# Exploring a nanobody's interface with the NrdR ATP-cone domain

The target is the ATP-cone domain of the transcriptional repressor NrdR from Lactobacillus delbrueckii subsp. bulgaricus.

Target sequence: LLVIKNDGTREAFSREKILNGVAAACQKRPVTSEQLNKLVDNVENRIRAKGVSEIYSKEIGELVMDQLADIDDVAYIRFASIYRQFTDMSS

Starting nanobody, numbered sequentially along the chain: QVQLQESGGGLVQAGGSLRLSCAASGNITSSNPMGWYRQAPGKEREFVAGIRGGGTKYADSVKGRFTISRDNAKNTVYLQMNSLKPEDTAVYYCAAVDLDEFKVYWGQGTQVTVSS

Predicted complex (target, then binder):
């Protein structure tokens, strides 16, 4: 599984990148490491269910935001208010 | 690992100008989108301006008065605020994002107070 980055280059899928990003978004929030790992598992499962060999990083970002919305409203708002605002720029 | 340091806030009279700076360190480069948000007391944090590659974006409430720019050599983003109004009073936060690493970064904020 390859991730198509915003500059058009490809890299191997890494759950650690997603985990690190969401952990930072949930800093000082009542979200456990178990919840964060489950979030990343759910994102991985949804990607694999698509049956694709490549996925855009922005598609992964949307899946992450969907999962964050179910876990913690404050973490979701912090992440989504920046992530979505800038994914729409210059495209 | 990534740090955003805001500066340039202060007290200014209505109609005046201020320039905010946000210096980025760590793994943030000129290719990462950056922007400014603000939060007035009792309100939610709101988007002010953003810059990504060749594009800029502004909230309707600041268009024509505020200008965002980036100095790639200094890895610094600026917000030039002209024709300031009391309703611009807020803590201004710098933000950056790494869309490919799914990481969002916030600065600690700088106070802007516009007196009538």
């Amino acid at each position: 599984l390859l991730v198509i980055k915003n500059d058009g280059t490809r890299e191997a899928f890494s759950r650690e990148k997603i985990l690190n990003g969401v952990a930072a978004a949930c800093q000082k929030r009542p979200v456990t490491s178990e919840q964060l790992n489950k979030l990343v598992d759910n994102v991985e499962n949804r990607i694999r269910a698509k049956g694709v060999s490549e996925i855009y990083s922005k598609e992964i970002g949307e899946l992450v935001m969907d999962q964050l919305a179910d876990i913690d409203d404050v973490a979701y708002i912090r992440f989504a208010s920046i992530y979505r605002q800038f994914t729409d720029m210059s495209s | 690992q990534v740090q955003l340091q805001e500066s340039g806030g202060g007290l200014v009279q209505a109609g005046g100008s201020l320039r905010l700076s946000c210096a980025a360190s760590g793994n943030i480069t000129s290719s990462n989108p950056m922007g400014w948000y603000r939060q007035a007391p009792g309100k939610e944090r709101e988007f002010v301006a953003g810059i990504r590659g060749g594009g800029t974006k502004y909230a309707d409430s600041v268009k024509g008065r505020f200008t965002i720019s980036r100095d790639n050599a200094k890895n610094t983003v600026y917000l030039q605020m002209n024709s300031l109004k009391p309703e611009d009073t807020a803590v201004y936060y710098c933000a950056a994002v790494d869309l490919d690493e799914f990481k969002v970064y916030w600065g600690q904020g700088t106070q802007v107070t516009v007196s009538s």

Structures and binding changes alike come from a prediction model's view of each variant's interface, not from measurement.

## The three binding loops

Q: What happens with I51R, in the nanobody's CDR2?

A: This candidate is predicted to impair binding, so the starting design remains the parent, meaning the best design so far and the one that receives the next swap. The binder's Ile51 only grazes the target's Phe86 and Met89, and arginine does no more. The contacts do not explain the loss. Isoleucine at this position usually faces into a nanobody's core, so a charged replacement may unsettle the base of the loop.

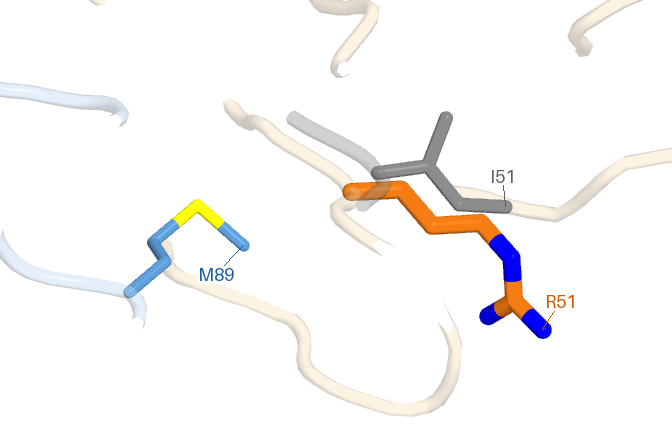
I51R is shown near the target's Met89, with the old side chain in gray, the new one in orange and the target in blue. The close-ups each come from a single predicted structure, whose polar contacts are dashed; some don't hold up in repeat predictions, and the text doesn't count them.

Q: How does E101T, in CDR3, compare with the parent?

A: It is predicted to impair binding severely. In the parent, Glu101 lies against Lys17 on a target helix and forms a salt bridge with it, despite the like charge of the target's Glu11 nearby. With threonine, the complex cannot be modelled with confidence. A short, neutral side chain cannot make a salt bridge, which suggests that the attraction to Lys17 is worth more than any relief from Glu11.

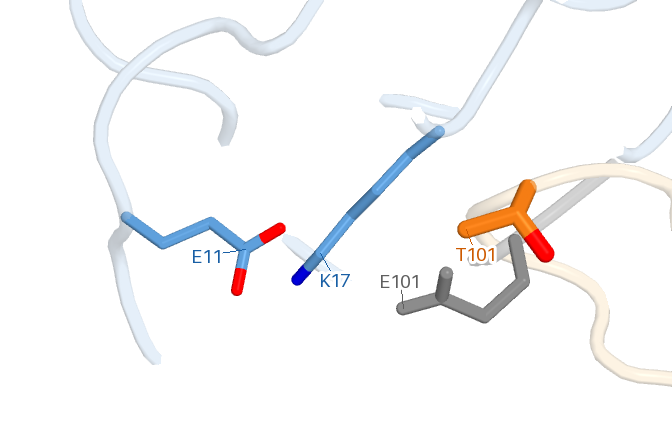
E101T is shown with the target's Glu11 and Lys17.

Q: What does G35W do at the end of CDR1?

A: The swap is predicted to impair binding greatly. The binder's Gly35 makes only glancing contact with the target's Phe86, and the tryptophan candidate has no reliable placement on the target. Light contact does not necessarily mean there is space to fill. The absence of a side chain may be what lets the target helix carrying Phe86 come close.

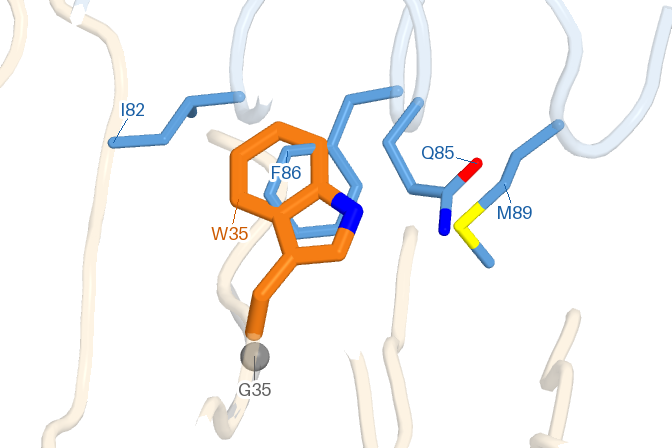
The G35W candidate is laid onto the parent's pose, beside the target's Ile82, Gln85, Phe86 and Met89.

Q: What is the effect of T56I, in CDR2?

A: Predicted binding is essentially unchanged, and the parent is kept. The binder's Thr56 brushes the target's Met89, as does isoleucine. Both side chains branch at the beta carbon, next to the backbone, and making that shape more hydrophobic appears to offer little here.

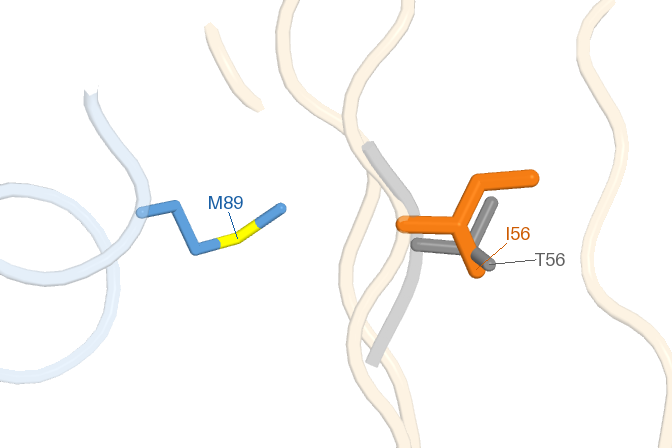
T56I is shown next to the target's Met89.

Q: How does the CDR3 swap K103N fare?

A: It is predicted to impair binding and is set aside. The binder's Lys103 rests against the target's Asn20, whereas the shorter asparagine only skims Asn20, Gly21 and Ala24 along that helix. Elsewhere, the binder's Tyr37 loses both its packing with the target's Ser81 and its hydrogen bond to that residue's backbone. The binder's Ala95 also loses its packing with the target's Ile82. These more distant losses may matter as much as the local one.

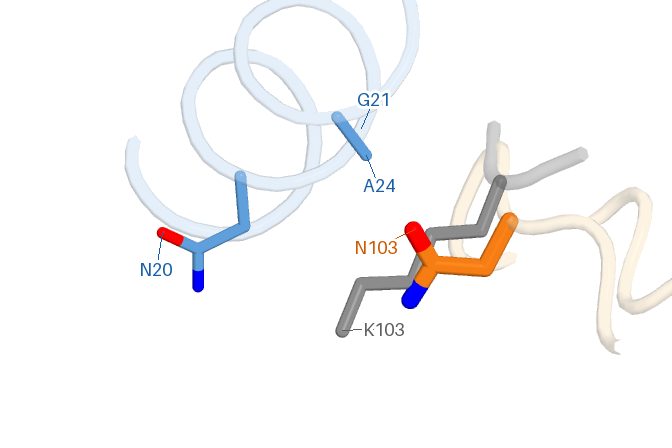
K103N is shown with the target's Asn20, Gly21 and Ala24.

Q: What follows from P33L, in CDR1?

A: Binding is predicted to be much impaired. The parent's Pro33 sits against the target's Phe86, but with leucine no dependable binding arrangement emerges. Proline offers a compact surface that suits aromatic rings, and it also restrains the backbone. Leucine is hydrophobic too, but probably reproduces neither that shape nor that stiffness.

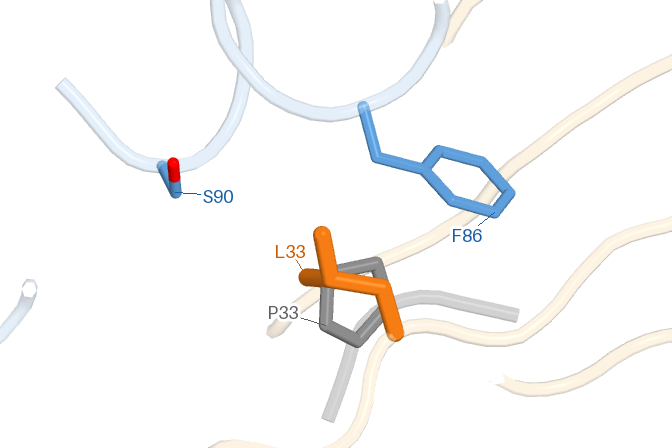
P33L is shown with the target's Phe86 and Ser90.

Q: And G35K, also in CDR1?

A: This candidate is predicted to impair binding sharply. Where the binder's Gly35 lies just within reach of the target's Phe86, lysine leaves the complex too uncertain for new contacts to be described. Lysine and tryptophan differ widely in chemistry but are both large, so lack of room is the simplest explanation for the two results.

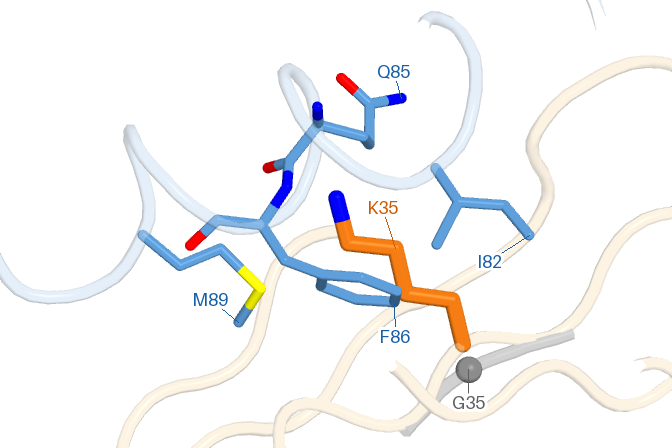
The G35K candidate is overlaid on the parent's pose, with the target's Ile82, Gln85, Phe86 and Met89.

## CDR2 and the target's C-terminal loop

Q: What does T56L do in CDR2?

A: It is predicted to improve binding, and this candidate becomes the parent. Like threonine before it, the binder's Leu56 only brushes the target's Met89. The one other change is that the binder's Lys103 no longer rests against the target's Asn20, so the contacts do not account for the gain. Since isoleucine makes no clear difference, hydrophobicity alone is an unlikely cause. Leucine branches farther from the backbone, and that shape may suit the site better.

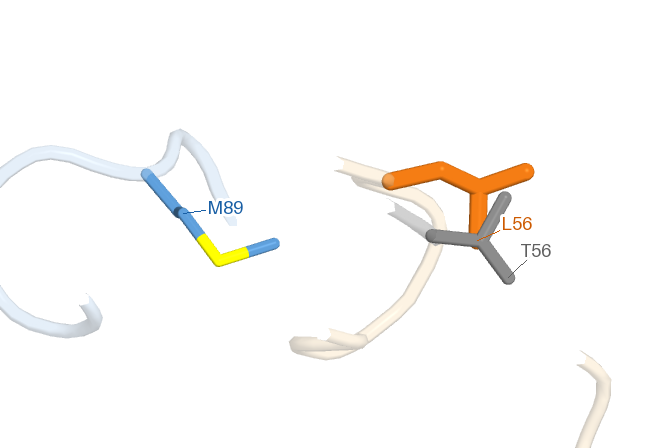
T56L is shown beside the target's Met89.

Q: What happens when the same position changes again, with L56Y?

A: The swap is predicted to impair binding substantially, so leucine stays. Leu56's faint contact with the target's Met89 gives way to a tyrosine with no consistent partner on the target. The binder's Tyr37 gains packing with the target's Phe86, and the binder's Leu99 with the target's Thr87. However, Tyr37 stops packing against the target's Ser81, and the binder's Ala95 and Val97 both lose their fit against the target's Ile82. The aromatic ring may indirectly alter how the nanobody sits on that helix.

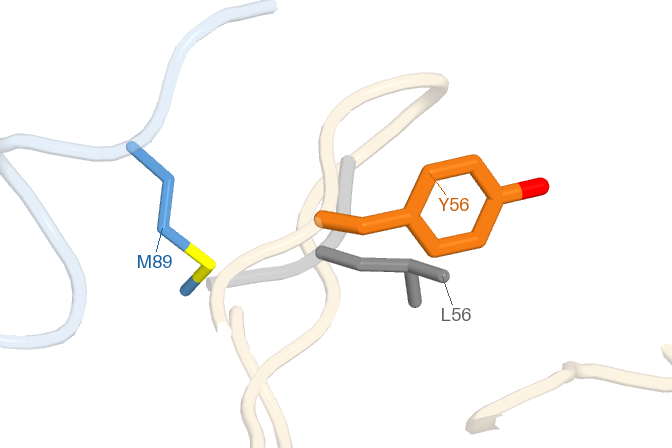
L56Y is shown with the target's Met89.

Q: How does the neighbouring swap G55S turn out?

A: Serine is predicted to improve binding, and it is carried forward with Leu56. The binder's Gly55 barely reaches the target's Met89 and Ser90. Ser55 hydrogen bonds to both the backbone and the side chain of Ser90. A small hydroxyl group is well suited to the polar atoms of a loop, and these new bonds are a plausible source of the gain.

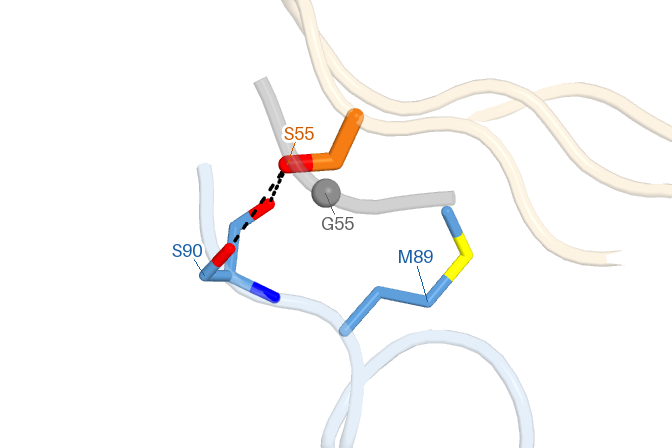
G55S is shown with the target's Met89 and Ser90.

## Along CDR3

Q: What is the effect of E101D?

A: This swap is predicted to improve binding and joins the parent. The binder's Asp101 does what glutamate does: it lies against the target's Lys17, forms a salt bridge with it and remains near the target's Glu11. With the same contacts, the cause of the gain is unclear, although a shorter side chain may give up less freedom on forming the bridge. Taken with the threonine result, it suggests that the negative charge is the feature to preserve.

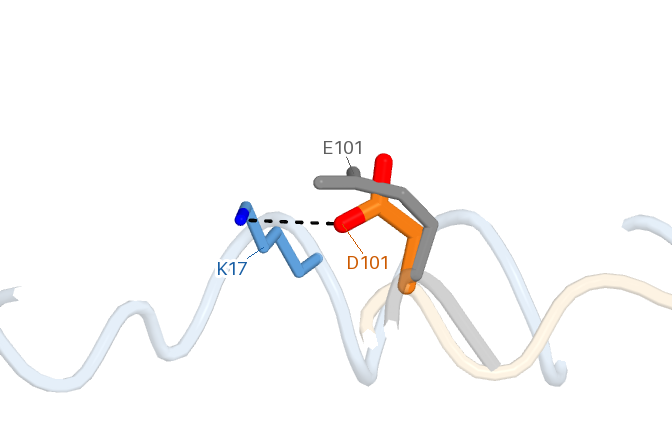
E101D is shown beside the target's Lys17.

Q: How does L99V compare with the parent?

A: It is predicted to impair binding by a wide margin. The binder's Leu99 nestles among the target's Asn6, Tyr83 and Phe86, while its backbone hydrogen bonds to the target's Ser57 and Tyr83. Valine keeps only the bond to Tyr83 and leans against the target's Thr87 instead.

Other contacts move too. The binder's Tyr37 and Phe47 gain packing with Phe86, and its Arg52 trades a bond to the backbone of Phe86 for one to that of Thr87. Tyr37 loses its packing with the target's Ser81, and the binder's Ser55 loses its bond to the side chain of the target's Ser90. Valine seems too short to span the site that leucine fills.

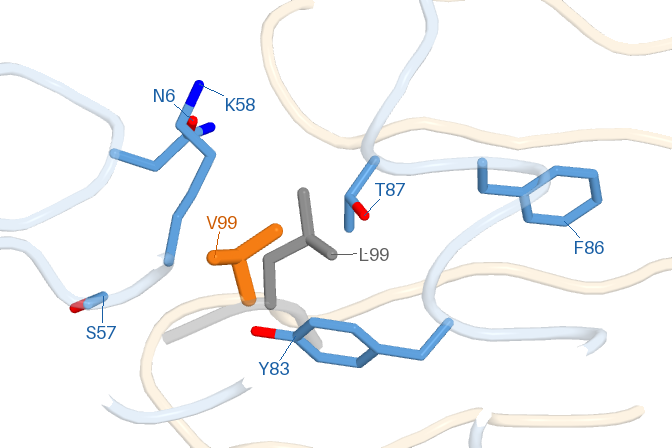
L99V is shown among the target's Asn6, Ser57, Lys58, Tyr83, Phe86 and Thr87.

Q: What does A95K do at the base of CDR3?

A: Lysine is predicted to impair binding heavily. The binder's Ala95 fits against the target's Ile82, but the lysine candidate yields no trustworthy model of the complex. The binder's Tyr37, Val97, Val104 and Trp106 also gather around Ile82. A long, charged side chain probably finds neither room nor a charge partner in that hydrophobic cluster.

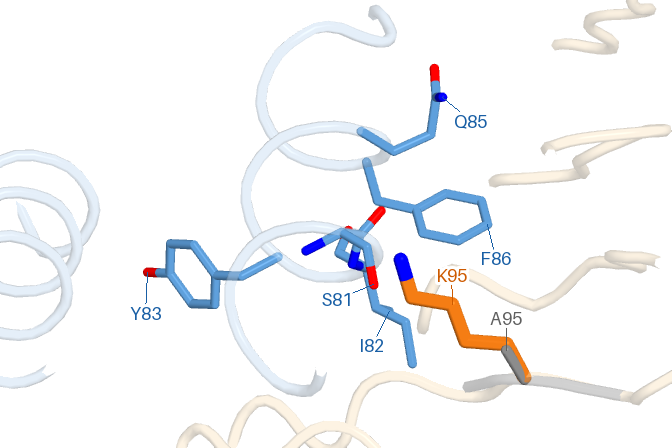
The A95K candidate is laid onto the parent's pose, with the target's Ser81, Ile82, Tyr83, Gln85 and Phe86.

## CDR1 and CDR2 around the target's Phe86 and Met89

Q: What comes of R52G, in CDR2?

A: Predicted binding is severely impaired. The binder's Arg52 hydrogen bonds to the target's Asn6 and to the backbones of its Phe86 and Met89, while lying along Met89 and Ser91. With glycine, the nanobody cannot be placed reliably. Arginine's reach and multiple hydrogen bond donors appear to link the target's N-terminal and C-terminal regions, which glycine has no side chain to do.

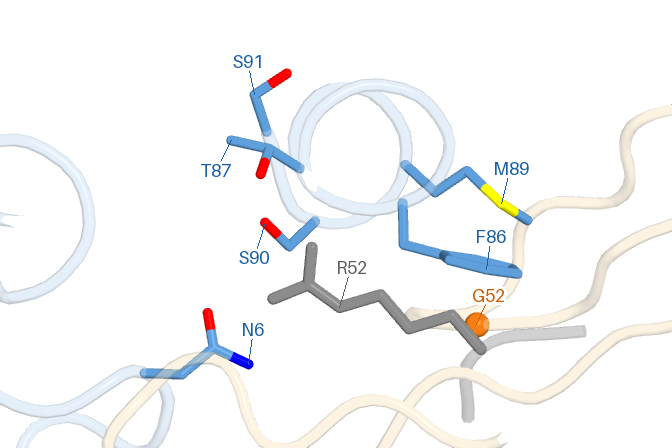
R52G is shown with the target's Asn6, Phe86, Thr87, Met89, Ser90 and Ser91.

Q: How does P33S, in CDR1, fare?

A: It is predicted to impair binding greatly. The packing between the binder's Pro33 and the target's Phe86 disappears, and serine only grazes the target's Tyr76, which hints at a shifted pose. The binder's Tyr37 also loses its packing with the target's Ser81, and the binder's Ser55 its bond to the side chain of the target's Ser90. Since a small polar residue and a larger hydrophobic one both fare poorly, proline's ring itself seems to matter.

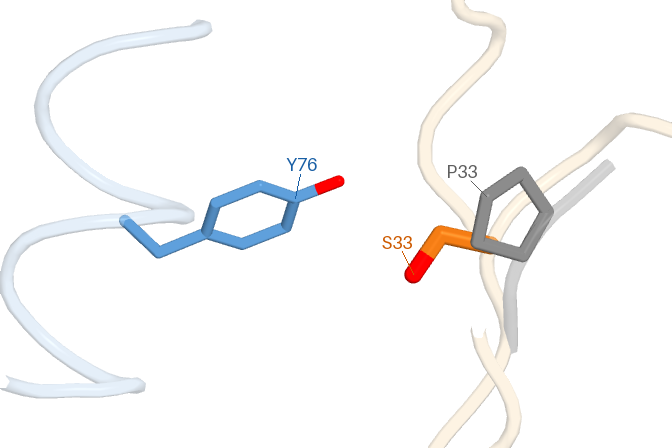
P33S is shown near the target's Tyr76, with the parent laid onto the candidate's pose.

Q: What happens with L56T, which restores the starting residue in CDR2?

A: The reversal is predicted to impair binding strongly, and leucine is retained. Either residue makes only slight contact with the target's Met89. With threonine, however, the binder's Tyr37 no longer packs against the target's Ser81, nor do its Ala95 and Val97 against the target's Ile82. Tyrosine at position 56 brings the same losses, so this position may influence the seating of the nanobody, by a route the contacts do not reveal.

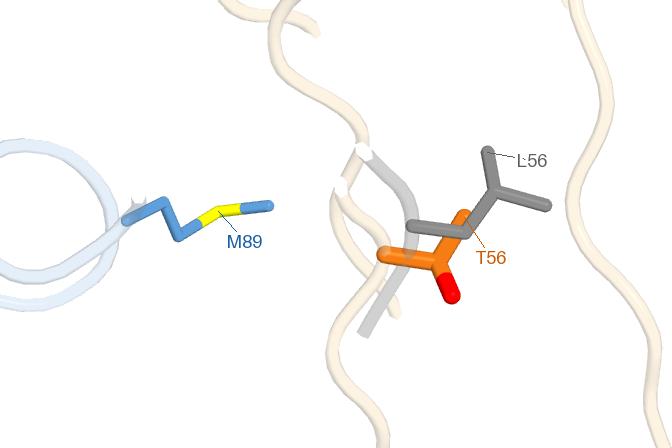
L56T is shown next to the target's Met89.

## The whole interface

The best design overall is G55S + T56L + E101D. It is predicted to bind far better than the starting nanobody, and its interface is modelled with confidence.

Final sequence: QVQLQESGGGLVQAGGSLRLSCAASGNITSSNPMGWYRQAPGKEREFVAGIRGGSLKYADSVKGRFTISRDNAKNTVYLQMNSLKPEDTAVYYCAAVDLDDFKVYWGQGTQVTVSS

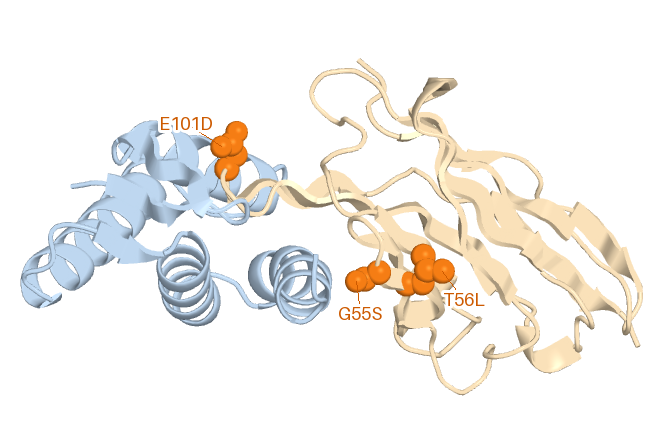
The whole final complex is shown with the target in pale blue, the binder in pale orange and the side chains of G55S + T56L + E101D as orange spheres.

The predictions favor a close, largely hydrophobic fit around the target's Ile82, Tyr83 and Phe86. On the binder, that means proline at 33, leucine's reach at 99, and small residues at 35 and 95. The binder's Tyr37, Phe47, Val97, Phe102, Val104 and Trp106 also line this helix, although no swap tests them.

Around that core, the predictions favor specific polar partners: arginine at 52 for the target's Asn6 and C-terminal backbone, serine at 55 for its Ser90, and an acid at 101, preferably aspartate, for its Lys17. The binder's Lys57 and Asp100 supply further hydrogen bonds that also go untested. Leucine is preferred at 56 over threonine or tyrosine, isoleucine at 51 over arginine, and lysine at 103 over asparagine.

The predictions argue against bulky or charged side chains at 35 and 95, and against replacing the binder's Pro33, shortening Leu99, removing the side chain of Arg52 or neutralizing position 101.